The starting design was a nanobody of 118 residues, modelled against a nucleoid-associated protein from Peptococcaceae (the target sequence may cover just one domain).

Target sequence: MLENLSGVIGDIQKVQEKLKQMTVEAGTEKGTVRVVLNGNQEIMEFYLDRDYLRKTPAEEIQNIIADVFGRAIKESKQMVKDEALKISNNLGLPNIPGLT

Starting nanobody: QVQLVESGGGLVQAGGSLRLSCVVSGSSFIPLIAGWYRQAPGKQRELVAAIASGGITDYVDSVKGRFTISKDNAKKTVYLQMNSLKPEDTADYFCNLIAVDGLFLTVWGQGTQVTVSS

Co-folded model of the target and the binder:
């Protein structure tokens, strides 16, 4: 088995497990819509205020939900990228488009 | 989409040399480990050599001193220089990449055949 890379493979495995436990949150300022995703972009929580739903036009609700999920997904992807860059930096890896 | 295209395989006599190339295409991903695997008929695919993005390399014992893995970041290419080839090196050789593109992903090439005649 490859000896010199066992530590790197182990670090990748640890980051994969860590990301399952890490979360990001996005929502509206008033807390009427809120979502929590983990590093695998799985939905951990989704909250939609019932009074807000009742009193708000459907088109507005759709746009806000799309915005909140879009922001949460972007943050989750950034969190994965940040953790992967820590592995890359610990190995002295260069930054290049698509590789960094 | 991350894609891998291998080339450089062929028929060579024992003691000869070949250089395999694996061109990595795609954008918005972070490569972590690239490797070459091989699979002989009737056998399981085995790791031959690996290179981490920082340049750390490793080899299976049977190829140490004969094979060299390397990369060229500007060309997005991973190489396997195979010297002192033996008939037992005959196999399909596959490039592999472990990377991040929003999530962790593993990508395989389609393979390139190496046949070493005695």
């Amino acid at each position: 088995m490859l000896e010199n890379l066992s530590g790197v493979i182990g670090d990748i495995q640890k980051v994969q497990e860590k990301l399952k436990q890490m979360t990001v949150e996005a929502g509206t300022e008033k807390g009427t819509v809120r979502v929590v995703l983990n590093g695998n972009q799985e939905i951990m929580e989704f909250y939609l205020d019932r009074d807000y739903l009742r009193k708000t036009p459907a088109e507005e609700i759709q746009n806000i939900i799309a915005d909140v999920f879009g922001r949460a997904i972007k943050e989750s992807k950034q969190m994965v990228k940040d953790e992967a860059l820590k592995i890359s930096n610990n190995l002295g890896l260069p930054n290049i488009p698509g590789l960094t | 989409q991350v894609q891998l295209v291998e080339s450089g395989g062929g028929l060579v006599q024992a003691g000869g040399s070949l250089r395999l190339s694996c061109v990595v295409s795609g954008s918005s991903f972070i490569p972590l480990i690239a490797g070459w695997y091989r699979q002989a008929p009737g056998k399981q695919r085995e790791l031959v050599a690996a290179i981490a993005s920082g340049g750390i390399t490793d080899y299976v014992d049977s190829v140490k001193g004969r094979f060299t893995i390397s990369k060229d970041n500007a060309k997005k290419t991973v190489y396997l220089q195979m010297n002192s080839l033996k008939p037992e090196d005959t196999a399909d050789y596959f490039c592999n990449l472990i990377a991040v593109d929003g999530l962790f992903l593993t990508v395989w090439g389609q393979g390139t055949q190496v046949t070493v005649s005695s």

The nanobody lay along the target's helical N-terminal stretch. Its framework residue L47 and CDR2 residues I56 and D58 gathered around target L2 and L5, while L32 and I33 of CDR1 and F104 of CDR3 covered the surface from target V8 to L19. Binder G102 and L103 reached the target's N40–Q41 loop, and binder I30 and P31 rested against target L99. Residues are numbered sequentially along each chain, not by an antibody scheme.

All structures and outcomes here came from computation, and none was measured in an experiment. Each candidate was built from, and compared with, the best design so far, called the parent.

The first candidate carried D58I in CDR2. The aspartate touched target L2 and L5 and hydrogen-bonded to the backbone of target E3 and N4. Predicted binding was weaker. The model could not place this candidate reliably, so its contacts are unknown, but isoleucine has no way to make the aspartate's side-chain hydrogen bonds.

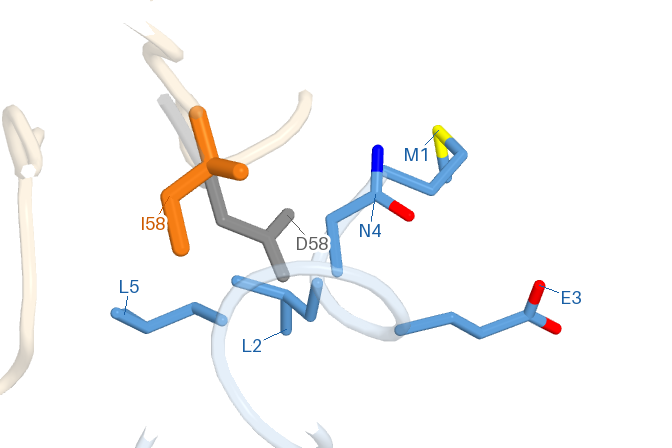
D58I beside target M1 to L5, with the old side chain in gray, the new one in orange and the target's residues in blue. Only one of the repeated predictions is pictured each time, with dashes for its possible hydrogen bonds; the description keeps to bonds found in a majority of the models.

D58V replaced the same aspartate, with its hold on the start of the target's helix, by a smaller hydrophobic residue. Predicted binding was again weaker, and again no dependable pose emerged. The first turn of a helix has unpaired backbone NH groups, and a carboxylate probably serves them better than a branched hydrocarbon of either size.

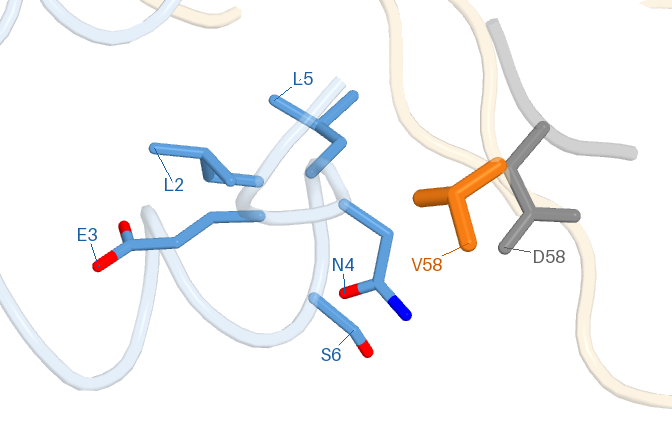
D58V with target L2 to S6.

Next came I98H in CDR3, where the isoleucine had no consistent contact with the target. Predicted binding was stronger, and this candidate became the parent. The histidine lay against target I9 and I12, although binder D58 lost its hydrogen bond to target N4. The flat ring probably made use of helix surface that the isoleucine had left uncovered.

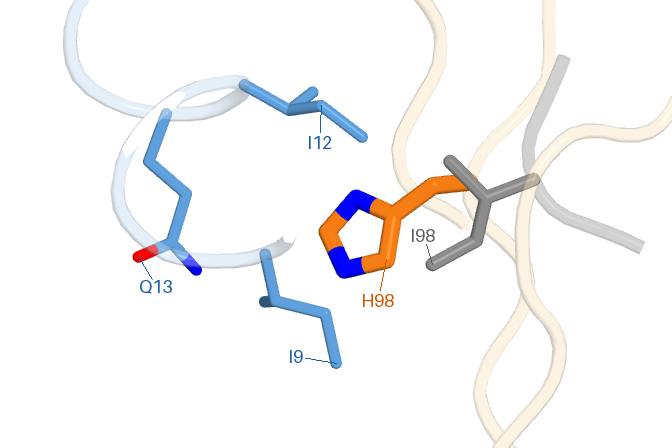
I98H with target I9, I12 and Q13.

One candidate combined I56R in CDR2 with L103R in CDR3. Binder I56 only grazed target L2, L5 and P94, while L103 leaned on target N40 and Q41. The pair gave stronger predicted binding, and both edits were carried forward. R56 brushed target N4, L5, V8 and L91, and R103 kept the contact with N40. Arginine may suit that polar loop better than leucine, but this comparison could not divide the credit.

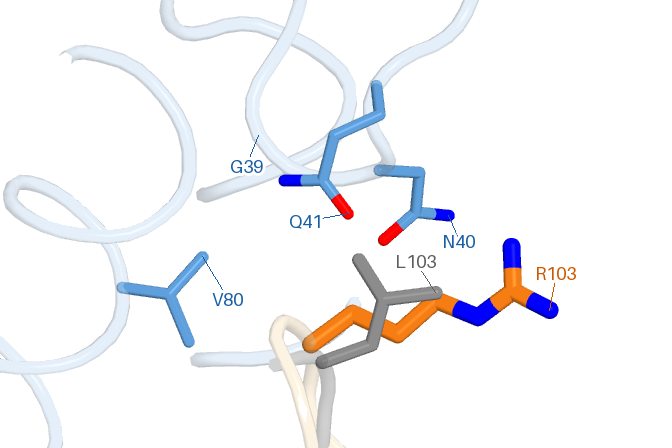
L103R with target G39, N40, Q41 and V80.

G54D added a side chain to a CDR2 glycine that skimmed target P94. Predicted binding weakened, so the glycine stayed. The aspartate did make fuller contact with P94, but proline offers a carboxylate no hydrogen bond donor. Losing glycine's backbone freedom may also have strained the loop.

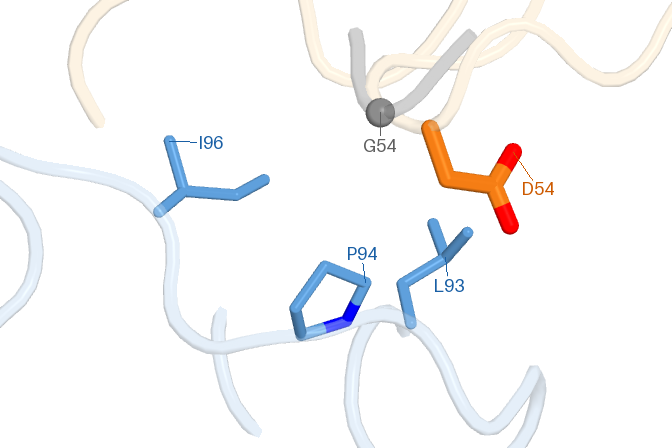
G54D with target L93, P94 and I96.

D58E lengthened the acidic side chain, which in this parent touched target L2 and L5 and hydrogen-bonded to the backbone of N4 and L5. Predicted binding was about the same, and the parent was retained. Glutamate preserved those interactions and added contact with N4, suggesting that the carboxylate mattered more than its exact reach.

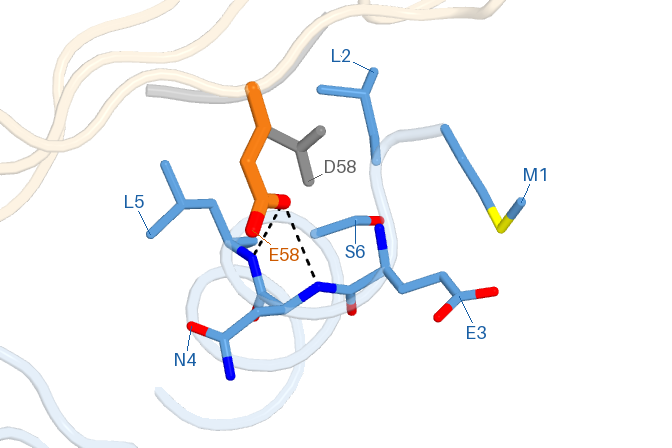
D58E with target M1 to S6.

R56L swapped out the arginine that made glancing contact with target N4, L5, V8 and L91. There was little change in predicted binding, and the edit was not kept. Leucine settled against target L5. Apparently the positive charge was not essential here, and closer hydrophobic contact brought no net benefit.

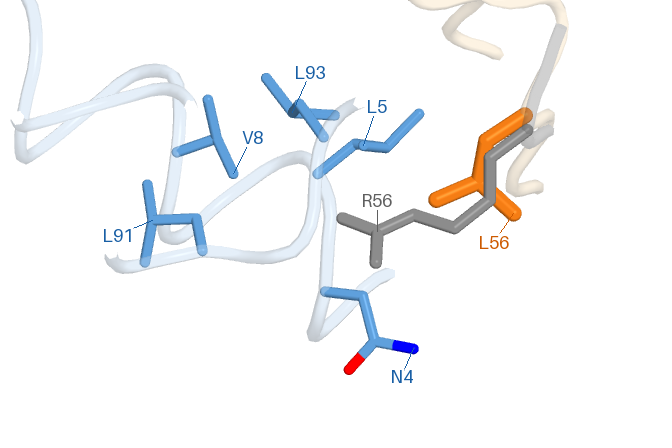
R56L with target N4, L5, V8, L91 and L93.

With D58M, a flexible, uncharged side chain replaced the aspartate that touched target L2 and L5 and bonded to the nearby backbone. Predicted binding was far weaker. Methionine touched target L5 and S6 but made no hydrogen bonds. Since glutamate, of similar length, had been tolerated, the missing carboxylate was the likely cause.

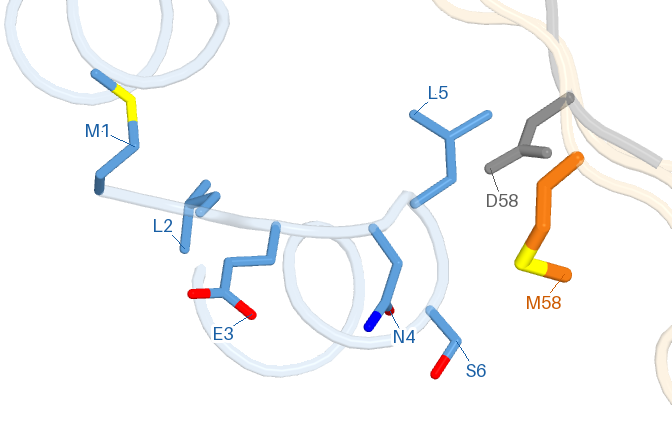
D58M with target M1 to S6.

In CDR1, I33M altered a residue that rested on target V8, I9 and I12. The result was weaker predicted binding. Methionine contacted L5, V8 and I9, giving up I12, and binder L47 gained contact with target I9. The compact isoleucine may simply have fitted this part of the helix better than a longer, more mobile chain.

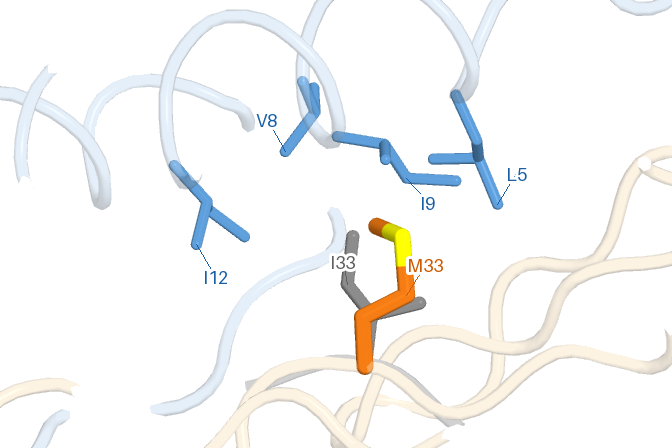
I33M with target L5, V8, I9 and I12.

H98L put leucine in place of the histidine lying against target I9 and I12. Predicted binding came out weaker. Leucine touched the same residues, so the contacts did not explain the difference. Together with the original isoleucine, it suggested that a branched aliphatic shape was a poor match here.

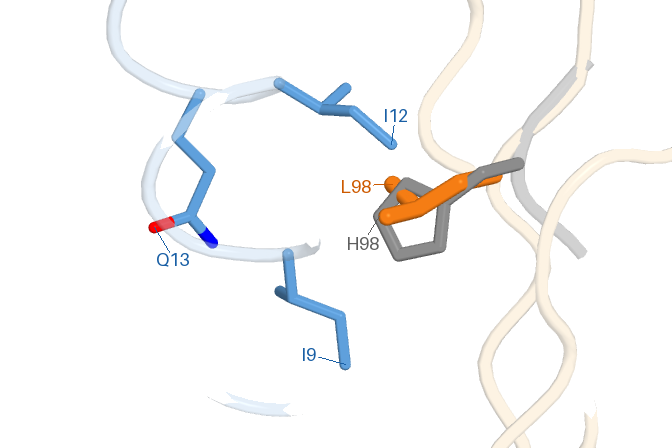
H98L with target I9, I12 and Q13.

H98M offered target I9 and I12 an unbranched side chain instead of the histidine ring. Predicted binding was essentially unchanged, and histidine stayed. Methionine maintained the same contacts, perhaps by bending to follow the surface. Histidine's polar chemistry therefore seemed dispensable.

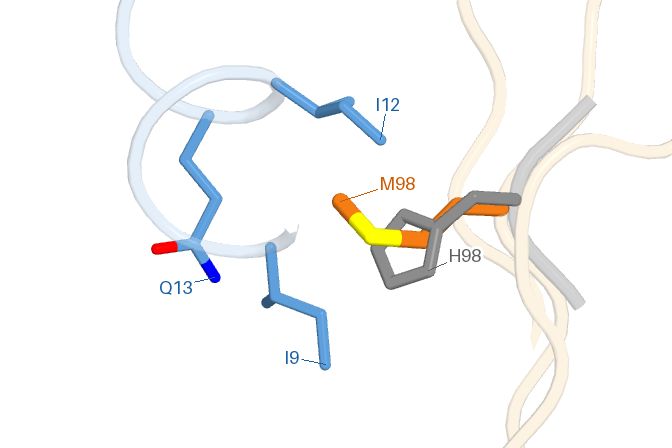
H98M with target I9, I12 and Q13.

F104M changed a heavily engaged CDR3 residue. The phenylalanine touched target I12, V15, Q16 and L19 on one helix and V80, E83, A84 and I87 on another, and its backbone hydrogen-bonded to Q16. Predicted binding became stronger, making this the new parent. Methionine kept I12, V15, L19, I87 and the backbone bond while letting the other contacts go. A flexible chain may have fitted between the helices more comfortably than a rigid ring, even though it touched less.

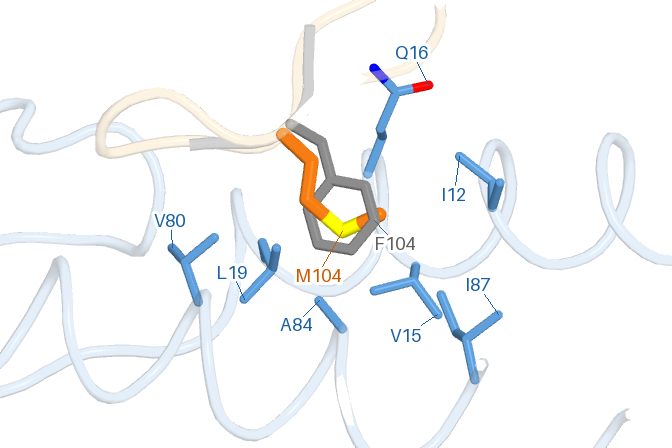
F104M with target I12, V15, Q16, L19, V80, A84 and I87.

I30V and G102S were tried together. Binder I30 sat against target G98 and L99, and the backbone of G102 hydrogen-bonded to target Q41. Predicted binding held roughly level, and neither edit was adopted. V30 added contact with target I96, while S102 kept the backbone bond, bonded to Q41 through its side chain and touched K77. Binder R56 lost contact with target L5. These changes may have offset one another, or each may have mattered little.

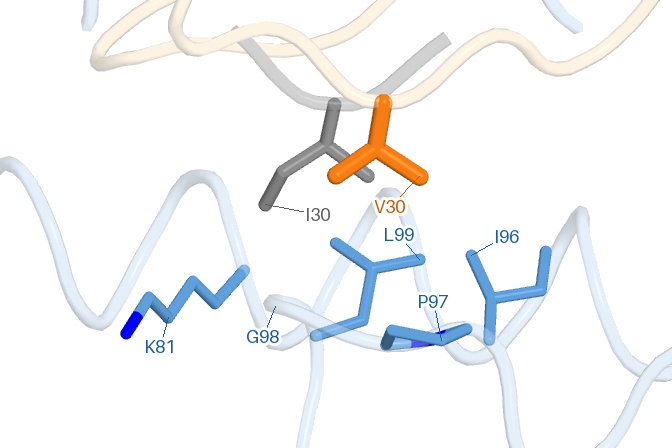
I30V with target K81 and I96 to L99.

Another pair, L32I and I33W, edited neighbors in CDR1. In the parent, L32 touched target I12, and I33 touched target L5 and I9. This candidate had far weaker predicted binding. The pose shifted: I32 contacted target I12 and A84, while W33 touched only V8. Binder I30 gained target A84 and L85, and R56 gained V8, but binder L47 and A50 lost their hold on L2, S6 and L5. Tryptophan's bulk was a plausible cause, though the edits were not separated.

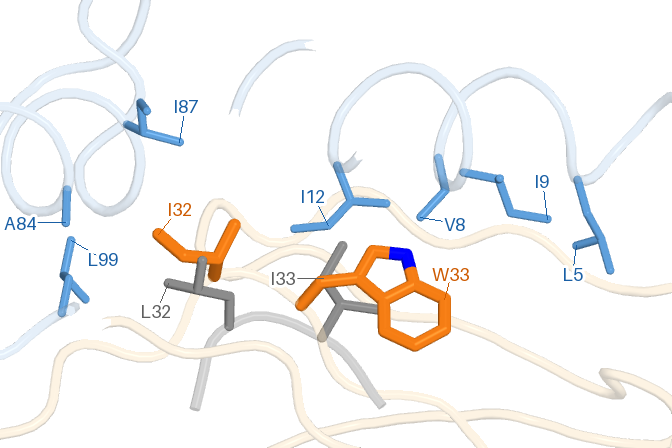
L32I and I33W with target L5, V8, I9, I12, A84, I87 and L99.

D58R was paired with V100I in CDR3. The aspartate touched target L2 and L5 and bonded to the L5 backbone, while the valine lightly brushed target V80 and A84. Predicted binding fell sharply. In a shifted pose, R58 bonded to the backbone of target L93 and touched L99 and T100, and I100 met A84. Binder I30, I33 and L47 lost their contacts with target L99, I9 and L2, respectively. Reversing the charge at the helix start probably hurt, although V100I may have contributed.

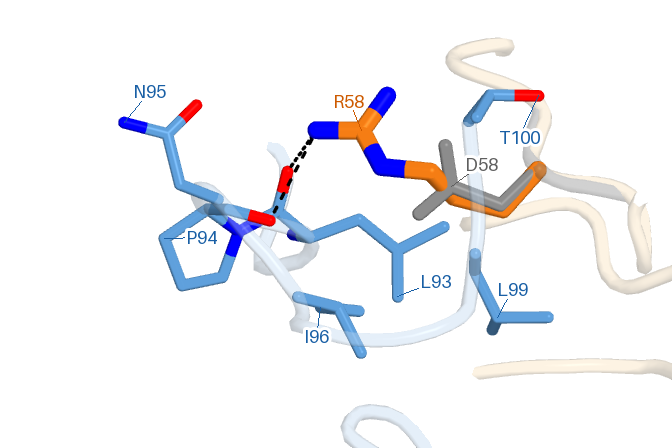
D58R with target L93 to I96, L99 and T100, shown with the parent superimposed on the candidate's pose.

R56I restored the original residue at a position where arginine now rested on target L5. Predicted binding hardly moved, so arginine remained. Isoleucine made only light contact with L5. With arginine, leucine and isoleucine all performing similarly, the earlier gain from I56R and L103R probably came mostly from L103R.

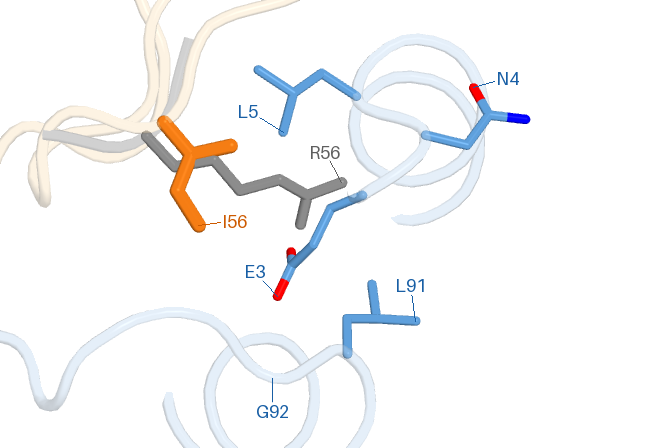
R56I with target E3, N4, L5, L91 and G92.

M104Y placed an aromatic ring where methionine touched target I12, V15, L19 and I87 and bonded through its backbone to Q16. Predicted binding was far weaker. Tyrosine found no lasting contact, and the pose shifted. Binder L32, A99 and V100 picked up new interactions, but I30 lost target L99, and the hydrogen bonds from D58 and G102 disappeared. Because phenylalanine had been accommodated, the added hydroxyl was probably too bulky or too polar for this site.

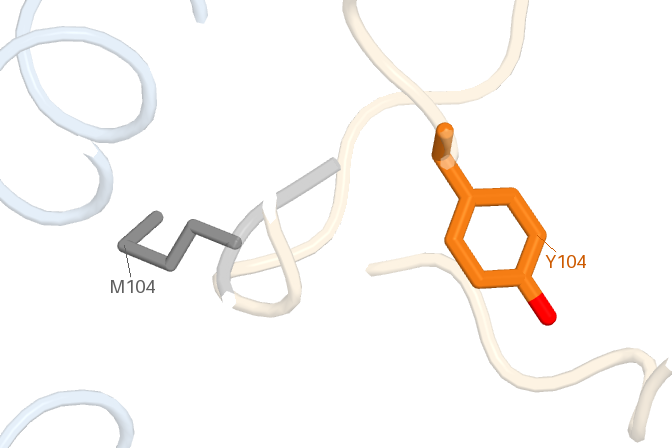
M104Y with the parent superimposed on the candidate's pose and no target residue near enough to be drawn.

S53A removed the hydroxyl from a CDR2 serine at the fringe of target I96. Predicted binding stayed much the same, and the edit was set aside. Alanine grazed I96 just as serine had, so the hydroxyl seemed to contribute little.

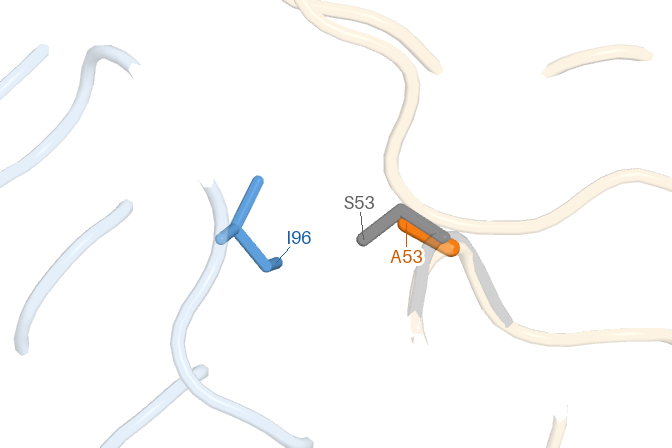
S53A with target I96.

D58E was then tried in the parent containing M104, where the aspartate touched target L2 and L5 and bonded to the L5 backbone. Once more, predicted binding was about the same, and aspartate stayed. Glutamate added contact with target N4 and a hydrogen bond to its backbone, while binder R56 lost contact with L5. Either acid appeared able to do the job.

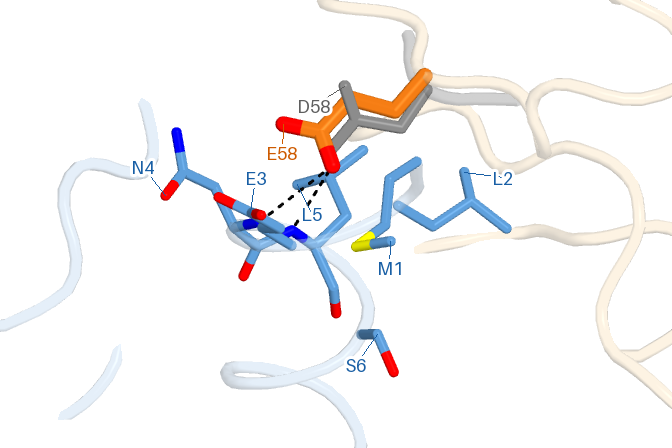
D58E with target M1 to S6.

The best design overall was the F104M candidate, which also carried I56R, I98H and L103R. Its predicted binding was far stronger than that of the starting design, and its modelled interface was moderately confident.

Final nanobody: QVQLVESGGGLVQAGGSLRLSCVVSGSSFIPLIAGWYRQAPGKQRELVAAIASGGRTDYVDSVKGRFTISKDNAKKTVYLQMNSLKPEDTADYFCNLHAVDGRMLTVWGQGTQVTVSS

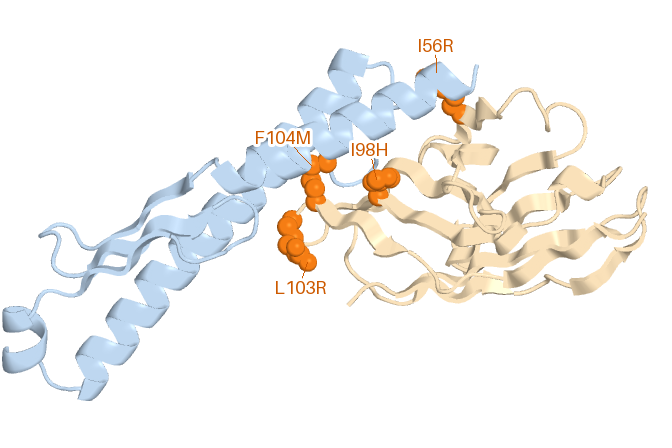
The whole final complex, with the target in pale blue, the binder in pale orange and the side chains that differ from the start as orange spheres.

For this target, the predictions favored a binder that covers the hydrophobic face of the N-terminal helix and holds its first turn with an acid. Aspartate or glutamate at binder position 58 met the exposed backbone, with binder L47, A50 and V60 nearby against target L2 and L5. Further along, the preferred residues were isoleucine at 33, beside L32, and histidine or methionine at 98 against target I9 and I12. Methionine was best at 104, among target I12, V15, L19 and I87. Polar contacts completed the interface, with binder T106 bonding to target Q16, the G102 backbone bonding to Q41, and R103, probably a helpful edit, lying against N40. Binder positions 53 and 56 tolerated the alternatives tried.

The predictions argued against hydrophobic residues at 58, branched aliphatic residues at 98, methionine at 33, aspartate at 54 and tyrosine at 104. Arginine at 58 and tryptophan at 33 were also suspect, though each was tested only alongside another edit. Throughout, additional contacts were a poor guide, and the predictions appeared to favor side chains whose shape and polarity matched their part of the target.